The target is a hemerythrin-like domain-containing protein from Burkholderia, or possibly one domain of it: MDELAQQGQDDGVARGALSAKIVPLRRREDGQRAERIAHVVDAFARLRGSVVRFIAMLDERCDADEPNSTGAPDAPRFDALLQALAFGAERAEFRRLPELQRCIERVGAAERYRDVIFAHSPPASDTELRDAATMLELLDGELVGLCVAHVLAGRAEHPLPPDAASAPCSGREHSA

The starting design is a 77-residue minibinder: SKFADILDSNYSDEELYREALKAAAEVAYEYKIGGLSPEIEKKLEELKPFREKVEEKLKDNPELLERWRDSIDWLFN

Backbone model:
Amino acid sequence: MDELAQQGQDDGVARGALSAKIVPLRRREDGQRAERIAHVVDAFARLRGSVVRFIAMLDERCDADEPNSTGAPDAPRFDALLQALAFGAERAEFRRLPELQRCIERVGAAERYRDVIFAHSPPASDTELRDAATMLELLDGELVGLCVAHVLAGRAEHPLPPDAASAPCSGREHSA
Amino acid sequence: SKFADILDSNYSDEELYREALKAAAEVAYEYKIGGLSPEIEKKLEELKPFREKVEEKLKDNPELLERWRDSIDWLFN
């Protein structure tokens, strides 16, 4: 008896001789699910990319006769990347190594969060997909935060004076 | 097709990546729940040139290009 269904579908409520407008709702659910799946995959790709970049960053700080190959080019397995990151952090004397090691242990679960996209019987819900993506983003934020703090602490220990010829106080180099 | 619409749109790199990944995820999901049918086979074949065209459009954004490559590979593992 309530026909105040808000104005959201007024076109369909008019008695009008035979409203033939039937809205297929299943197409919206398919689009939303695809968006949730894409979000999970992107969040994992960002996290993996962060691991790869920090392996490379830590390797550069070690320099000298260490092998530069940390397995990055042909190490597709995520657990191997995490082992390389942990090894590189030990060699680079990472300042907050215990915190990074605990972070890496938590990041070890990242593939299980990604794998919710493969669930079937039953498929993962939108909430489960969203929660997985959120967890992957939180892990990435924690990892990035630790690694950035290490870089900044390294600059504080080895402060080099700015180049006098290019004092970057203003940063107005783009004109011309 | 959806792929052609995405490529013809005036998207930023981030928008292109997001829309392309959504379209690929639709195909991957349909394949997972319905298996390999002639219709899905056709979509998978259309996806191959689509992947390359997305890479070409992202060529000046190496971070997004790397994410695109990784993400698309995982969708179809």

The site centres on a helical stretch of the target from R33 to R48, with F118 nearby. It mixes small alanines and hydrophobic side chains (I37, V41, F44) with charged ones such as D42, R46 and R48. The binder meets it with helices 2 and 4.

Every structure and outcome here is computed, and none is measured in an assay. Each mutant is made from the running best and compared with it.

## Mutant 1: Y17->S, K32->H, R67->L

In the starting binder, Y17 hydrogen-bonds to target D42, K32 rests against target F118, and R67 forms a salt bridge with D42. Replacing all three brings a steep decline in predicted affinity. The mutant cannot be placed reliably on the target, and no single edit can be blamed.

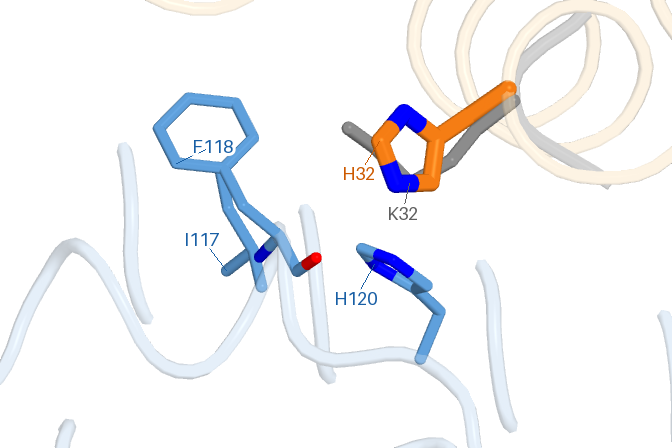
K32->H is overlaid on the earlier pose, with the old side chain gray, the new one orange, and target I117, F118 and H120 blue. Each close-up shows one of several predicted models, with close polar atoms joined by dashes; the discussion ignores those that don't recur across predictions.

## Mutant 2: A25->P, K32->A, R67->H

Binder A25 nestles among target A34, I37 and A38, while K32 and R67 reach target F118 and D42, respectively. Together, the edits greatly weaken predicted binding. No dependable pose emerges. Proline may disrupt helix 2, though its effect is not isolated.

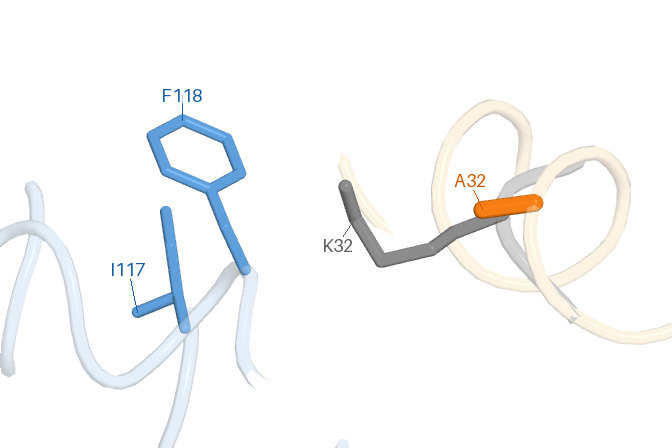
K32->A is overlaid on the earlier pose beside target I117 and F118.

## Mutant 3: Y17->R

This edit replaces the tyrosine that leans on target D42 and hydrogen-bonds to it. Compared with the running best, it produces much looser predicted binding. Yet the arginine forms a salt bridge with D42, and binder K22 gains one with target E35. Tyrosine's fit may be worth more than these charge pairs.

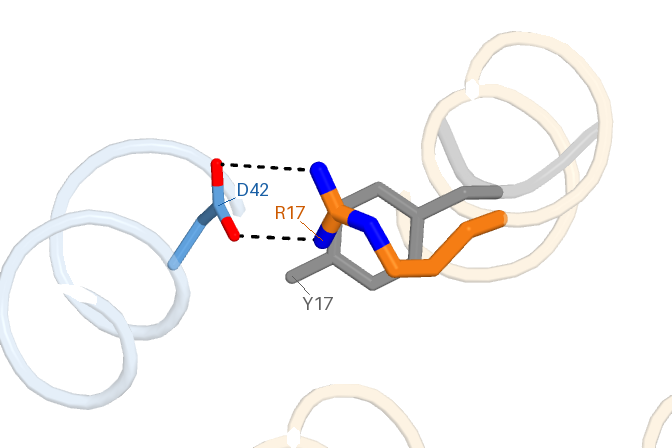
Y17->R is shown with target D42.

## Mutant 4: R67->E

Binder R67 pairs with target D42 and lies against target A45 and the like-charged R46. Putting glutamate here should make binding far weaker. The pose becomes uncertain, so repulsion from D42 is plausible but unconfirmed. The starting design remains the running best.

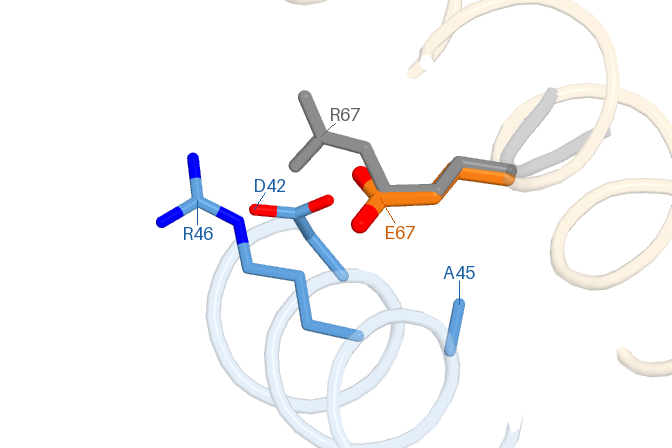
R67->E is overlaid on the earlier pose near target D42, A45 and R46.

## Mutant 5: E26->Q

Binder E26, on helix 2, touches target A34. With glutamine there, the binder is predicted to bind more strongly than the running best. The A34 contact persists, so contacts alone do not explain the gain. Removing a negative charge near target D30 may help. The edit is carried forward.

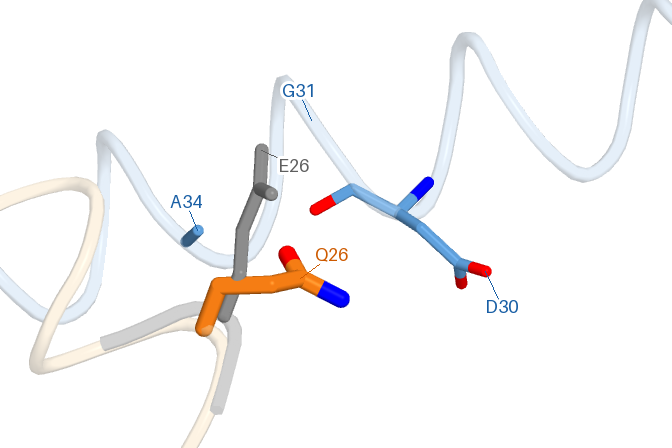
E26->Q is shown beside target D30, G31 and A34.

## Mutant 6: L21->F

Binder L21 sits on helix 2 against target A38 and D42. With phenylalanine, predicted affinity falls far below the running best. There is no reliable pose to inspect, but the rigid ring may be too bulky for the space between the helices.

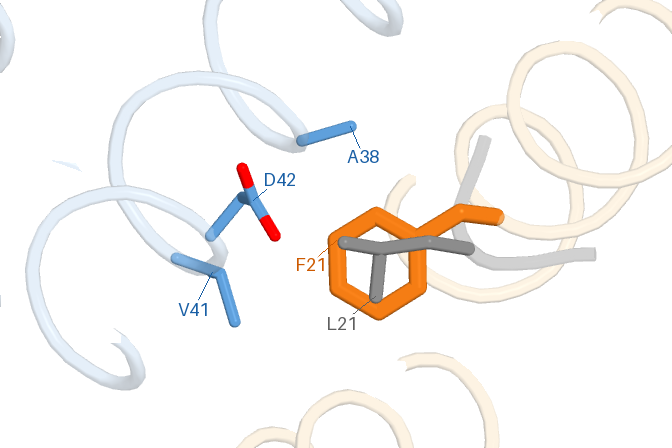
L21->F is shown with target A38, V41 and D42.

## Mutant 7: R67->A

This edit trims away the arginine that pairs with target D42 and presses against target R46. It has essentially no effect on predicted binding. The alanine only grazes target A45, while binder E14 gains a salt bridge with R46 and binder R18 comes near that same positive charge. The new bridge may offset the lost one. The edit is not kept.

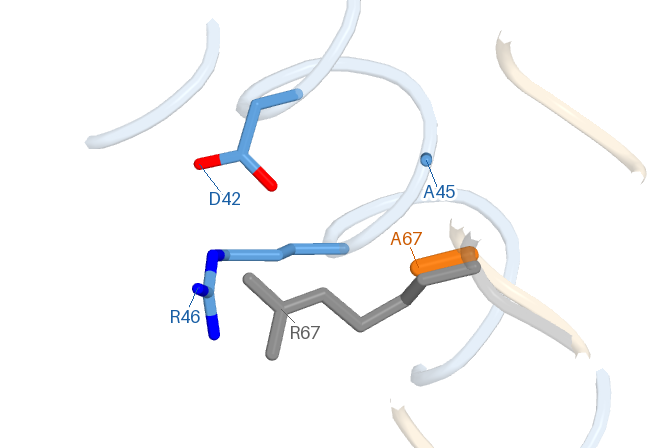
R67->A is shown near target D42, A45 and R46.

## Mutant 8: S71->M

Binder S71, on helix 4, just brushes target V41, D42 and A45. Methionine here produces much looser predicted binding than the running best. The mutant has no trustworthy placement. A lightly touching serine may leave too little room for a long side chain.

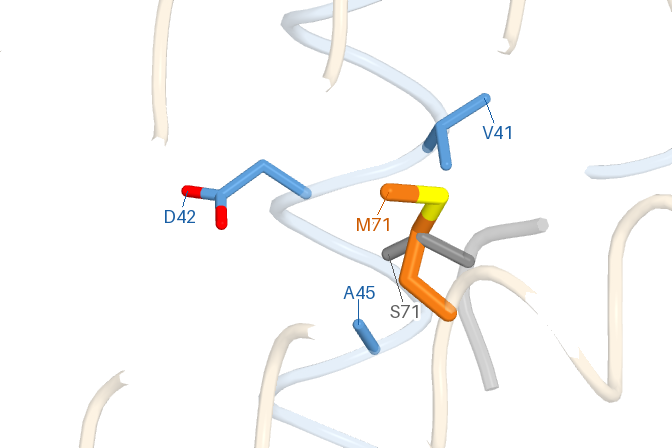
S71->M is shown with target V41, D42 and A45.

## Mutant 9: K32->I

Binder K32 lies against the ring of target F118. Swapping in isoleucine should make binding weaker. The new residue still touches F118, which leaves the cause unclear. Lysine's flexible chain may suit this spot better than a branched one.

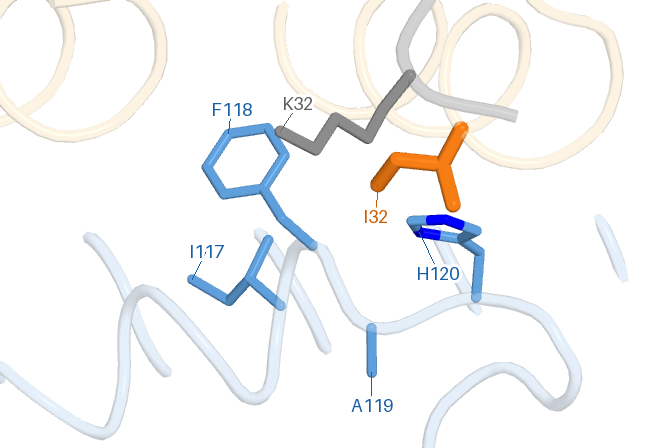
K32->I is shown beside target I117, F118, A119 and H120.

## Mutant 10: L21->I, K22->N, K32->I

Along binder helix 2, L21 contacts target A38 and D42, K22 contacts target E35, and K32 contacts target F118. This mutant is expected to bind far more weakly than the running best. Its pose is unresolved. K32->I is unfavorable alone, and the other edits may add to the cost because both introduce poorer helix formers.

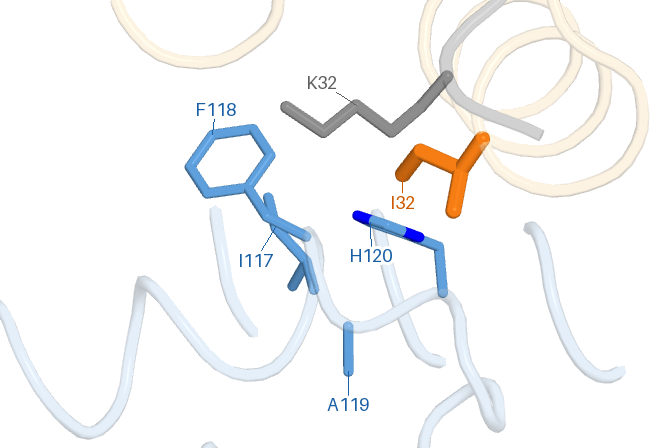
The K32->I edit of this mutant is shown with target I117, F118, A119 and H120.

## Mutant 11: W74->F

In the running best, W74 on helix 4 sits among target V40, V41, F44, Y113, R114 and I117. With phenylalanine, predicted affinity improves. The smaller ring keeps V41, F44, R114 and I117, and binder I33 gains contact with target H120. It may fit this largely hydrophobic patch more comfortably. The edit joins E26->Q in the running best.

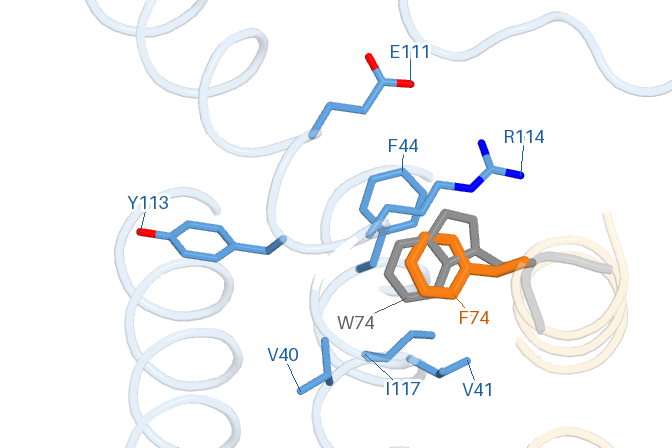
W74->F is shown among target V40, V41, F44, Y113, R114 and I117.

## Mutant 12: D13->A, E55->K, E66->Q

These acidic binder residues lie on helices 2, 3 and 4, and none has steady contact with the target. Editing them together improves predicted binding.

The replacements make no steady contact either. Elsewhere, binder K22 gains target A34, binder Y29 gains target F118 but loses a hydrogen bond to target R33, and binder L21 loses target V41. These shifts offer no clear explanation, though a less negative binder may be favored. All three edits are carried forward, with their separate effects unknown.

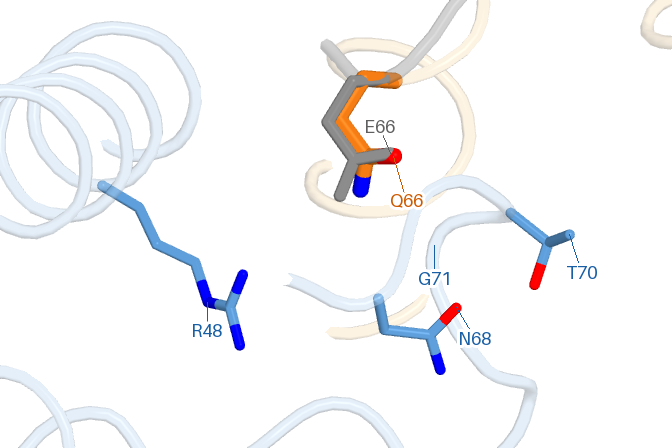
E66->Q is shown with target R48, N68, T70 and G71.

## Mutant 13: R67->Q

Binder R67 still pairs with target D42 and touches target R46. Compared with the running best, glutamine produces much looser predicted binding.

It only skims target D42, A45 and R46, and the pose shifts. Binder K32 gains a hydrogen bond to the backbone of target F118, but binder A28 and Y29 lose F118, and binder K22 loses target A34. Since alanine is tolerated in an earlier background, the missing salt bridge is probably not the whole story. The shift or the intervening edits may matter.

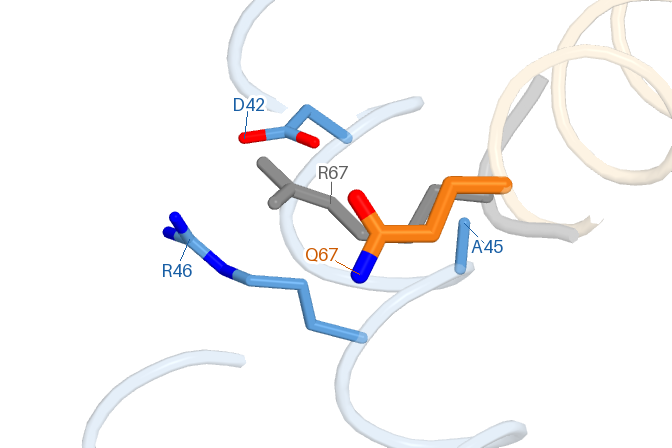
R67->Q is shown near target D42, A45 and R46.

## Mutant 14: L21->K, A25->T, I33->T

On binder helix 2, L21 meets target A38 and D42, A25 meets target I37 and A38, and I33 meets target H120. Adding these edits should make binding far weaker. No convincing pose is found. Making this nonpolar face more polar may spoil its fit, though the edits cannot be judged separately.

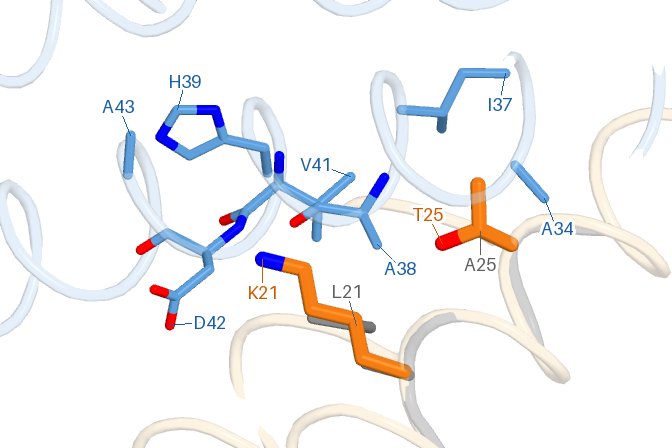
L21->K and A25->T are overlaid on the earlier pose near target A34, I37, A38, V41 and D42.

## Mutant 15: A28->R

Binder A28, on helix 2, tucks against target F118. The arginine mutant is predicted to bind more weakly than the running best.

Arginine keeps that contact, but the binder moves: its Y29 and K32 lose F118, and its K22 loses target A34. Binder A25 and Y29 gain target A34 and D30, respectively, and binder E63 forms a salt bridge with target R53. The larger side chain probably crowds its neighbors off F118.

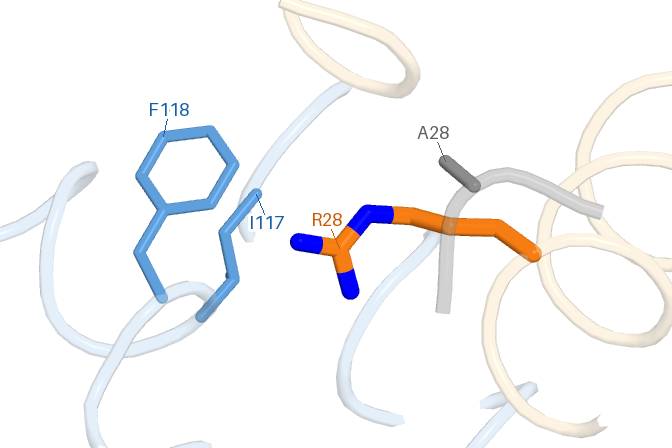
A28->R is shown beside target I117 and F118.

## Mutant 16: Y29->A

Binder Y29 reaches from helix 2 across target R33, I37 and F118. With alanine, predicted affinity declines from the running best. Only a faint contact with I37 remains, which suggests that the ring is useful for spanning these two parts of the target.

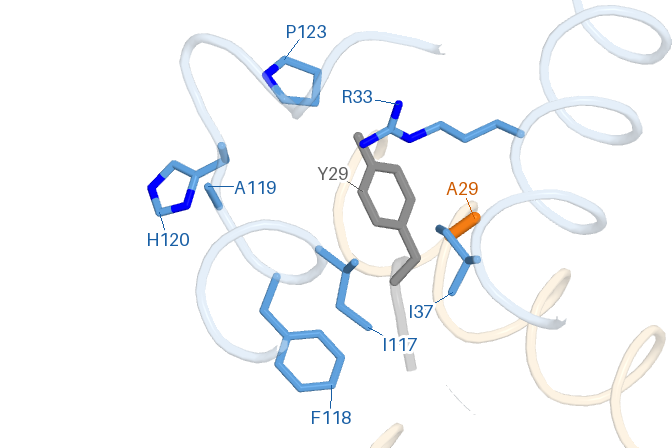
Y29->A is shown with target R33, I37, F118 and H120.

## What the target favors

The best design overall is mutant 12, which carries D13->A, E26->Q, E55->K, E66->Q and W74->F. It has a confidently modelled interface and is predicted to bind far better than the start.

Its sequence is: SKFADILDSNYSAEELYREALKAAAQVAYEYKIGGLSPEIEKKLEELKPFREKVKEKLKDNPELLQRWRDSIDFLFN

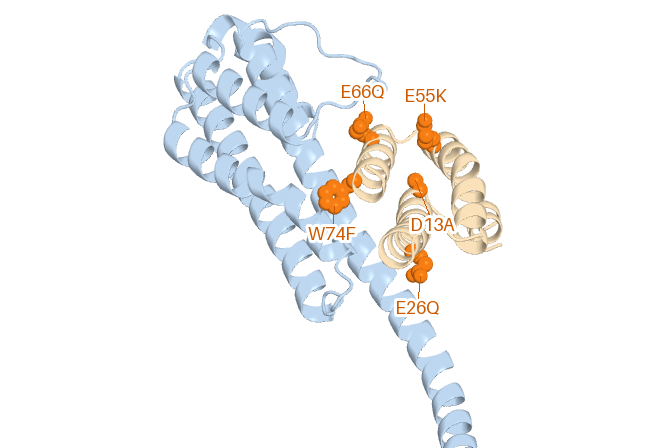
The final complex is shown with the target pale blue, the binder pale orange, and side chains that differ from the start as orange spheres.

On binder helix 2, the predictions favor tyrosine at 17 for target D42, leucine at 21 against target A38, and neutral glutamine at 26 beside target A34. Around target F118, they favor a small A28, an aromatic Y29 and a flexible K32. Binder A25 and I33 add nonpolar contacts, though neither is edited alone.

On helix 4, they favor phenylalanine over tryptophan at 74, against target V41, F44 and I117, and a small serine at 71. Binder D70 pairs with target R48 but is untested. Arginine is the safest choice at 67: alanine matches it in one background, while glutamate and glutamine fare much worse.

Away from the interface, the predictions favor a set of edits that removes negative charge. They argue against extra bulk at binder positions 21, 28 and 71, and against giving up the tyrosines at 17 and 29. A new salt bridge is no guarantee of tighter predicted binding when it comes at the expense of an existing fit.